Target, a PITH domain-containing protein from Pucciniales: MANPHQHHSCCSHEAHNQDDHHIKPGEGNQDFLFSKIALDQVTGYNVEPNRPAKSCIKPWDDRMDDQQFTESDMDQQLIIQIPFTGSVKLRTVIIRTLPGQFRPTHAHLFANEPTLDFDTLESRKPTQILDIPETTEVVEFPVRVAKFSSVTSLSIFFNSTTPGADKSQVYFLGFKGEFTNLSRKPVIAIYEAQANPTDHQKIKGLNDSVNHAI

Starting design, a 65-residue minibinder: PEAEIKETKAQIRFYRQLLRELKREYKNANGGNKAYIEYRLRYVRLMIAILYYRLARLRAEAARQ

The predicted pose of the binder on its target:
């Protein structure tokens, strides 16, 4: 009384269900963090007022737009401060520039340093340094994830070693990773700890340009 | 105000470059020389702060026109 159904190799293929629980990380746009940036709190140091720091922080579909970009003001050095609305396990920094003398050659990443400025740069070790290539394409830079496991803000120092460079332009700045909501710990507490409040309360747009330019 | 803005930006650019040069000198300096360079750094930082304040006032004035 043999069961002919035992001859069906389809039972061995039922192990196929054991593989269905895999979700390939990084596929599609589910880990793109644009909506997790506190855009109204993005600030820049040494930034052209008509090309502010948030100009390069765009939705994914706008990554190739050449109309909106961030530009440095006095020279090639530029700092962008990116506060997130919660905690991020950062995996990827995404940068677009254009080839030529206005391309920043390096991006220095500083995790959880929301008070970073041009003076404190000298006493802080960057969490990671990125070499920005000559290309018109969007570049995705993997980061050392162990050093970026709980990021509530990211500071990026853009600089150029190109001889004679007198400005830097950033066309797109984006991030991929995993987000955790920290609704009980607002970025405001960190901001107040660093603040020199006399000028900030009177001229909001000015504070983004002036107080952070040094 | 546009001419004054240009002049102020040129002054800031100059002092920012001087600041970078002084920071490099400080990194390479020995003991007593570091104290002199620290004095120059303080002066340059003060000049930059004054010029940025002036620039902010000029830009606010221009935006009202």
């Amino acid at each position: 009384m043999a069961n002919p159904h035992q001859h069906h190799s389809c039972c061995s293929h039922e192990a196929h269900n054991q593989d269905d629980h895999h979700i390939k990380p990084g596929e599609g746009n589910q880990d793109f963090l644009f909506s997790k940036i506190a855009l109204d709190q993005v600030t820049g140091y040494n930034v052209e007022p008509n090309r502010p720091a948030k100009s390069c922080i765009k939705p994914w579909d706008d990554r190739m737009d050449d109309q909106q970009f961030t530009e440095s003001d006095m020279d090639q050095q530029l700092i962008i401060q990116i506060p997130f609305t919660g905690s991020v396990k950062l995996r990827t920094v995404i940068i677009r520039t254009l080839p030529g003398q206005f391309r920043p050659t390096h991006a220095h990443l500083f995790a959880n340093e929301p008070t970073l400025d041009f003076d404190t740069l000298e006493s802080r070790k960057p969490t990671q340094i990125l070499d920005i290539p000559e290309t018109t394409e969007v570049v995705e830079f993997p980061v050392r994830v162990a050093k970026f496991s709980s990021v509530t803000s990211l500071s990026i120092f853009f600089n150029s070693t190109t001889p004679g460079a007198d400005k830097s332009q950033v066309y797109f700045l984006g991030f991929k990773g995993e987000f955790t909501n920290l609704s009980r710990k607002p970025v405001i507490a960190i901001y107040e700890a660093q603040a020199n409040p006399t000028d900030h309360q009177k001229i909001k747009g000015l504070n983004d340009s002036v107080n952070h330019a040094i | 105000p546009e001419a004054e803005i240009k002049e102020t930006k040129a002054q800031i650019r100059f002092y920012r470059q001087l600041l970078r040069e002084l920071k490099r000198e400080y990194k390479n300096a020995n003991g007593g020389n570091k104290a002199y360079i620290e004095y120059r750094l303080r002066y340059v930082r003060l000049m930059i702060a004054i010029l940025y304040y002036r620039l902010a006032r000029l830009r606010a004035e221009a935006a009202r026109q």

The site lay mostly on target loops, where acidic E48, D73, D75 and D119 mixed with polar N46 and Q77 and nonpolar P49, M74, F118 and I214. A target helix supplied E122. The binder faced it mainly with its first helix, supported by the second. All structures and binding effects here were computed predictions, not measurements. Each trial applied swaps to the baseline, the best binder up to that point.

Trial 1 combined R16K and R45Q. In the first helix, R16 lay against target N46 and M74 and formed a salt bridge with D75. In the second, R45 bridged to target D119. The pair was strongly disfavored by the calculation, and no reliable bound arrangement emerged. Lysine kept the charge but lacked arginine's broad hydrogen-bonding group, while glutamine was neutral, so either could have weakened an anchor.

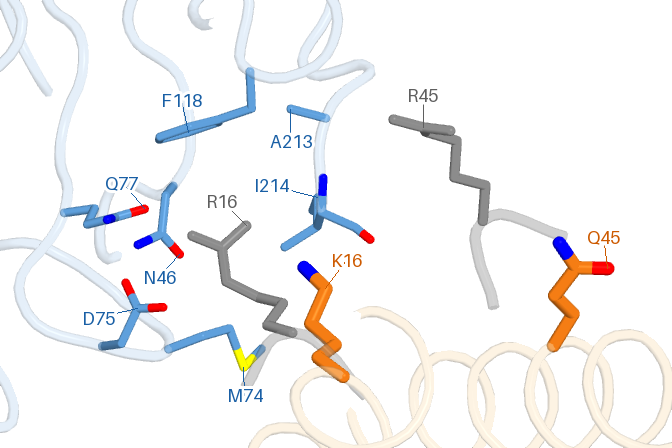
R16K and R45Q near target N46, M74 and D75, with old side chains gray, new ones orange and target residues blue. The close-ups each come from a single predicted structure, whose polar contacts are dashed; some don't hold up in repeat predictions, and the text doesn't count them.

Trial 2 paired R45Q with R20Y, replacing the arginines that bridged to target D119 and D75, respectively. This was predicted to impair binding severely. The binder could not be placed with confidence, plausibly because it had lost positive charge opposite both aspartates.

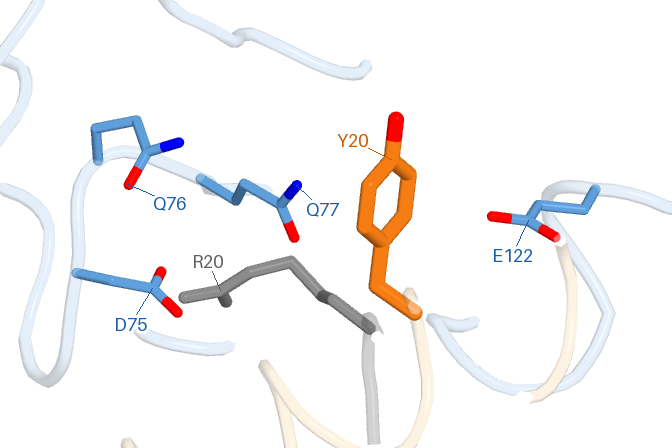
R20Y with target D75 and Q77.

Trial 3 introduced K9M and R20E in the first helix. K9 had salt bridges with target E48 and D73 and touched M74, while R20 paired with D75. The calculation heavily disfavored the variant and left its position uncertain. Removing one positive charge and reversing another probably suited this acidic surface poorly.

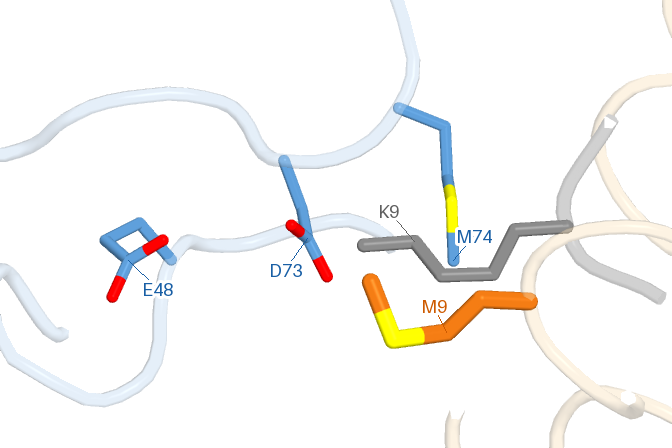
K9M with target E48, D73 and M74.

Trial 4 made L19R and Y26R, both in the first helix. L19 only grazed target D119, and Y26 had no lasting target contact. The swaps were predicted to improve binding, and both entered the baseline. R19 formed a salt bridge with D119, whereas R26 stayed free of the target. The new bridge was the likelier explanation, though neither swap was tested alone.

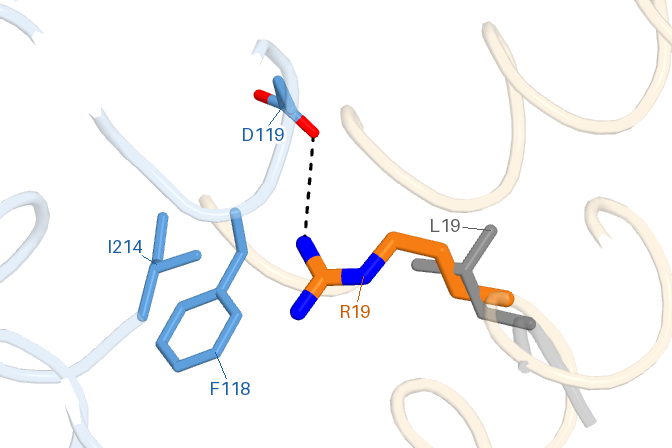
L19R with target F118 and D119.

Trial 5 tested I12L in the first helix and I48L in the second. I12 rested on target M74, and I48 brushed target I214. The calculation favored the pair, which was carried forward. L12 still met M74, and L48 made no persistent contact, so the contacts did not explain the gain. Leucine's greater preference for helices may have helped.

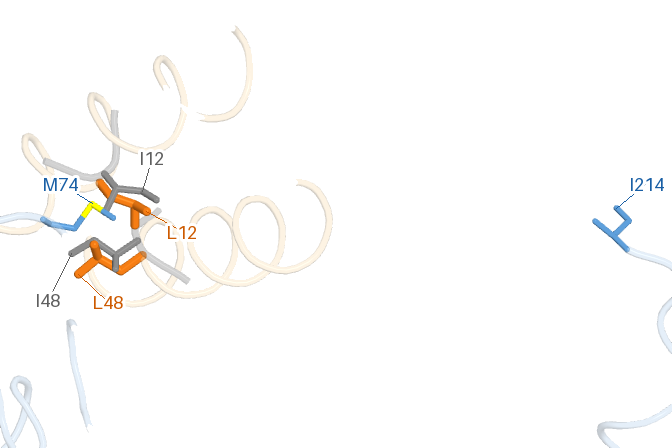
I12L and I48L with target M74 and I214.

Trial 6 brought in L12Y and K23S. L12 sat against target M74. K23, further along the same helix, hydrogen-bonded to the backbone of target F118 and D119 and touched D119 and E122. A large loss of binding was predicted. Y12 kept M74 and gained a hydrogen bond to the backbone of target A213, but S23 retained only E122. The binder shifted, R16 left M74, and R20 traded target D75 and Q77 for E122. A bulky ring and a shortened side chain may together have unseated the helix.

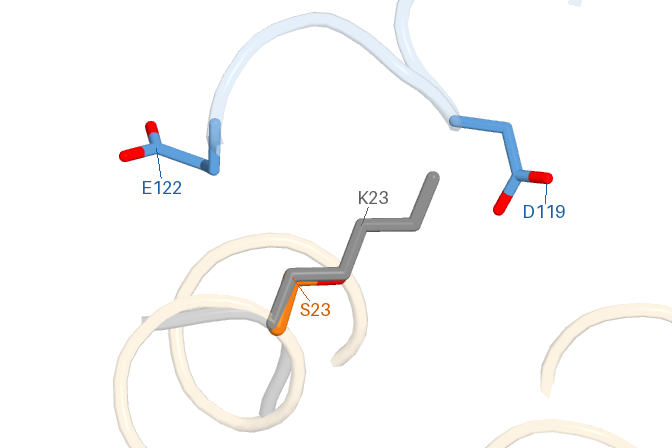
K23S with target D119 and E122, the old binder laid onto the new pose.

Trial 7 changed the same residues, L12 on target M74 and K23 by target F118, D119 and E122, through L12N and K23E. The calculation disfavored this combination. N12 still touched M74, but E23 lost the backbone hydrogen bonds and put a negative charge near D119. Binder R20 again switched from target D75 to E122. Charge repulsion and a poorer nonpolar partner for M74 were both plausible causes.

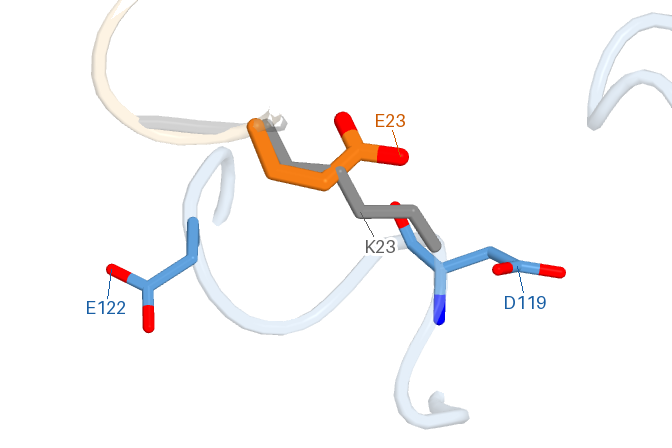
K23E with target D119 and E122, the old binder laid onto the new pose.

Trial 8 was the single swap R13Y. This first-helix arginine leaned on target M74 and hydrogen-bonded to its backbone. The change was predicted to impair binding. Y13 lay against target D75 instead, the binder moved, and K23 lost its side-chain contact with target D119. The rigid ring apparently could not reproduce arginine's hold on M74.

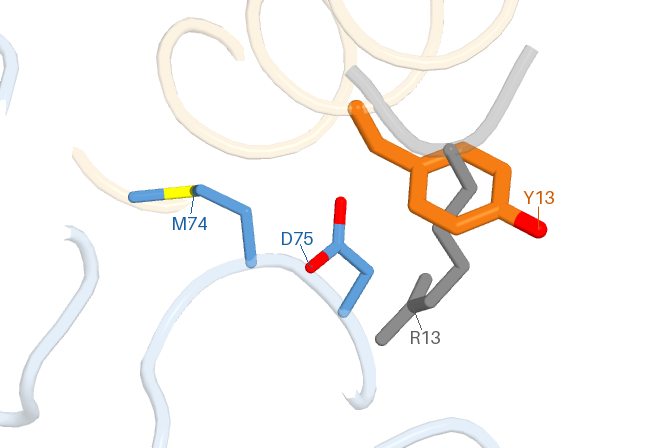
R13Y with target M74 and D75.

Trial 9 applied R20Y alone, where R20 had a salt bridge with target D75 and a hydrogen bond to Q77. The swap was disfavored by the calculation. Y20 rested against Q77 without either polar interaction, the binder shifted, and R45 no longer nestled against target D119. Here the loss belonged to position 20, suggesting that ring contact was a poor substitute for charge pairing.

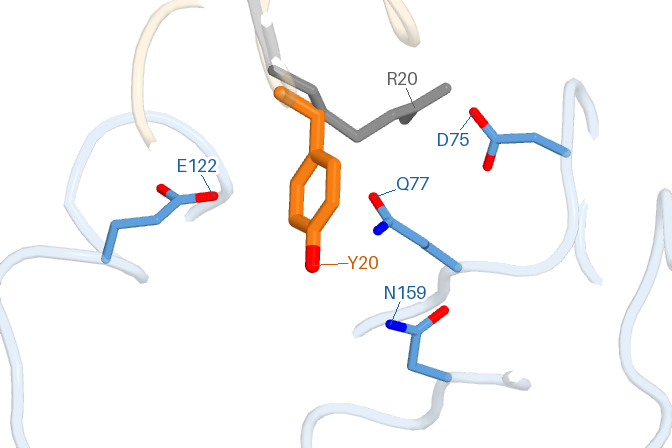
R20Y with target D75 and Q77.

Trial 10 joined R16K to R19F. R16 contacted target N46, M74 and D75, and R19 bridged to target D119. The prediction was for sharply impaired binding, with no dependable placement of the binder. Phenylalanine could not pair with an aspartate, and lysine may have fitted position 16 poorly despite its charge.

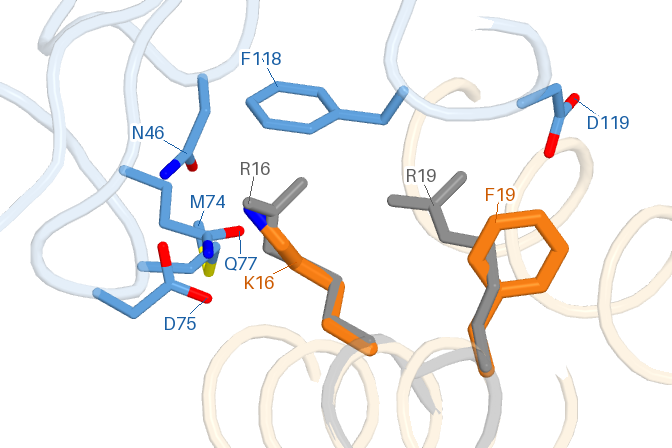
R16K and R19F with target M74, D75 and D119, the variant laid onto the earlier design's pose.

Trial 11 made K9I and R20Q. K9 touched target M74 and bridged to D73, while R20 engaged target D75 and Q77. The calculation strongly disfavored the result. I9 preserved the M74 contact, but Q20 only skimmed Q77. Both salt bridges were gone, which probably accounted for much of the drop.

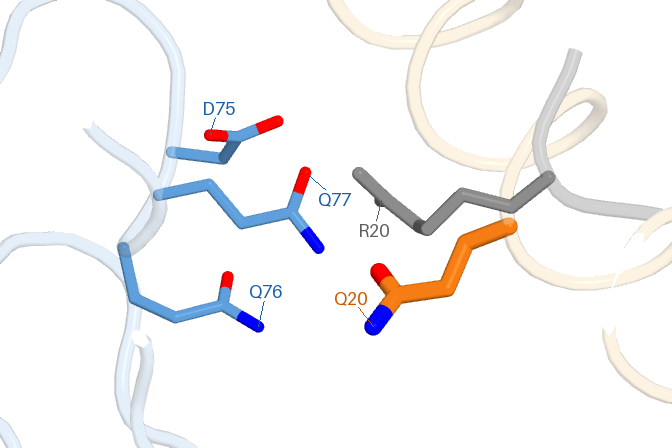
R20Q with target D75 and Q77.

Trial 12 combined L12F and R16Q, a helical turn apart. Both original residues lay on target M74, and R16 also reached N46 and D75. These swaps were predicted to impair binding greatly, and the model settled on no trustworthy complex. Glutamine lacked the charge for D75, and the ring may have crowded M74.

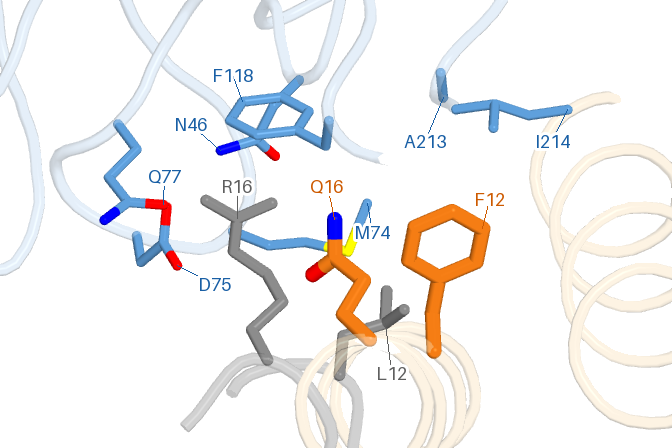
L12F and R16Q with target N46, M74 and D75.

Trial 13 tried L12M with R16Q, altering the same residues around target M74 and D75. This too was heavily disfavored by the calculation, with the binding geometry unresolved. Flexible methionine offered no rescue, which cast suspicion on the shared R16Q without isolating it.

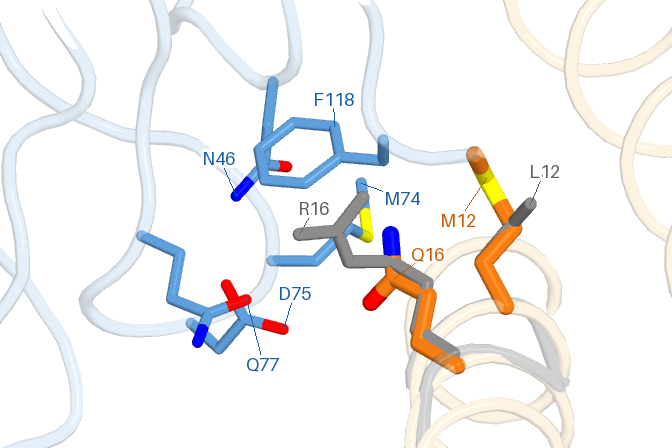
L12M and R16Q with target N46, M74 and D75, the variant laid onto the earlier design's pose.

Trial 14 tested K23Q alone. K23 hydrogen-bonded to the backbone of target F118 and D119 and lay against D119 and E122. The swap was predicted to improve binding and joined the baseline. Q23 kept the F118 backbone bond and the E122 contact while releasing D119. Positive charge thus seemed dispensable here, perhaps because R19 and R45 already served D119, though the contacts alone did not explain the gain.

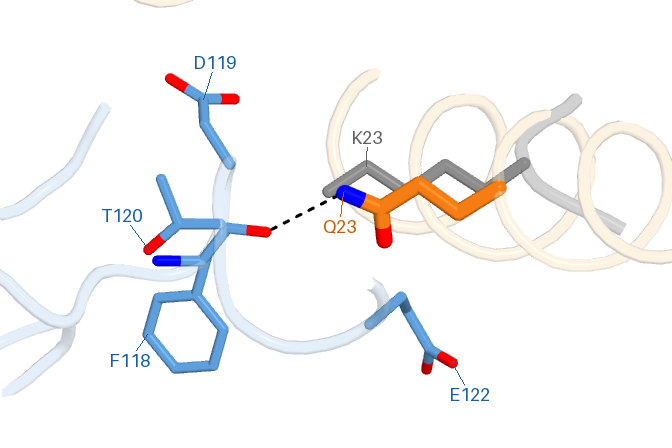
K23Q with target F118, D119 and E122.

Trial 15 introduced L12F and R19E. L12 met target M74, while R19 lay along target F118 and bridged to D119. The calculation strongly disfavored the pair and gave no credible docking position. Glutamate would be expected to repel D119, and the larger residue at 12 may have added strain.

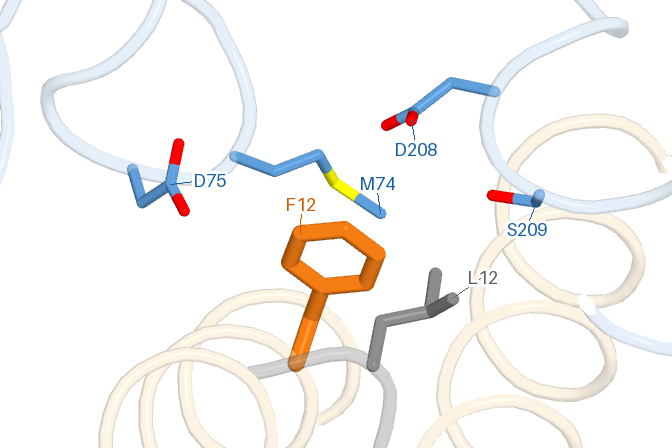
L12F with target M74 and D75.

Trial 16 paired Q23L with A56P. Q23 bonded to the backbone of target F118 and touched E122, whereas A56, in the second helix, had no regular target contact. Binding was predicted to be much impaired. L23 lay against target D119 and E122 without the hydrogen bond, and P56 remained off the target. Binder Y52 gained contact with target I214, but R19 lost its bridge to D119. Leucine among acidic groups and a helix-breaking proline could each have contributed.

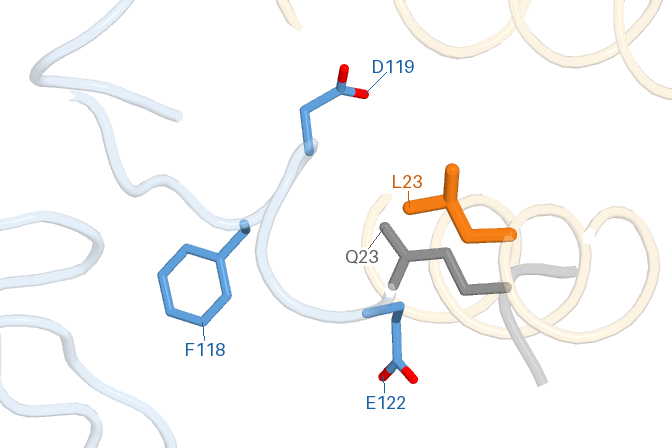
Q23L with target F118, D119 and E122.

Trial 17 made L12V and R19L, replacing the leucine on target M74 and the arginine on target F118 and D119. The variant was disfavored by the calculation. V12 still touched M74, but L19 scarcely reached F118 or D119, and the binder shifted. The missing salt bridge was a likely cause, consistent with trial 4, although valine's weaker helix preference could also have mattered.

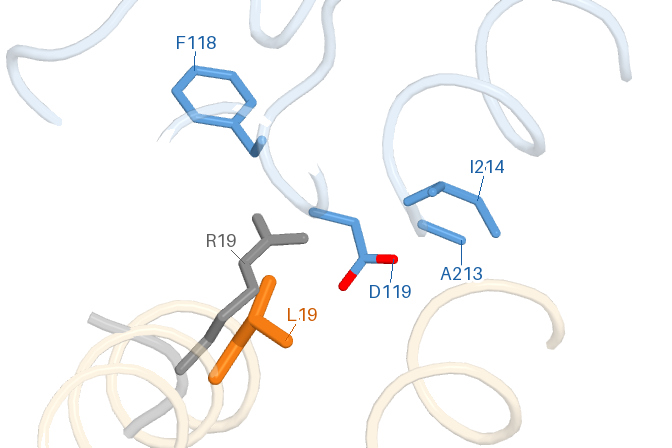
R19L with target F118 and D119.

The best design came from trial 14 and carried I12L, L19R, K23Q, Y26R and I48L. It was predicted to bind far better than the start, with a confidently modelled interface.

Final design: PEAEIKETKAQLRFYRQLRRELQRERKNANGGNKAYIEYRLRYVRLMLAILYYRLARLRAEAARQ

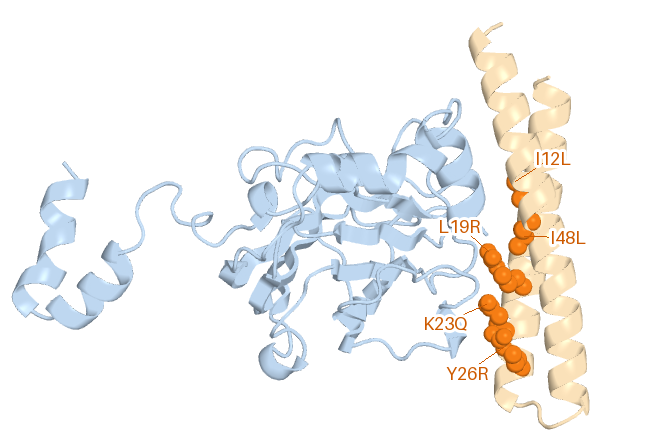
The final complex, with the target pale blue, the binder pale orange and side chains that differ from the start as orange spheres.

Overall, the predictions favored a helix that surrounded target M74 and offered arginines to the nearby aspartates. Binder K9, L12, R13 and R16 enclosed M74, with R13 also bonding to its backbone. R16 and R20 paired with target D75, and R19 and R45 with target D119. In the final model, binder R59 bridged to target D73 and K27 to target E122, though neither position was varied. Position 12 did best with medium-sized, nonpolar leucine, and position 23 with neutral glutamine, able to hydrogen-bond to the target F118 backbone.

The predictions argued against tyrosine at 13 or 20, each tested alone. Evidence from paired swaps also advised against removing the charge at 9, 19 or 45, replacing R16 even with lysine, placing glutamate at 19, 20 or 23, enlarging position 12 to an aromatic ring, or putting proline in the second helix.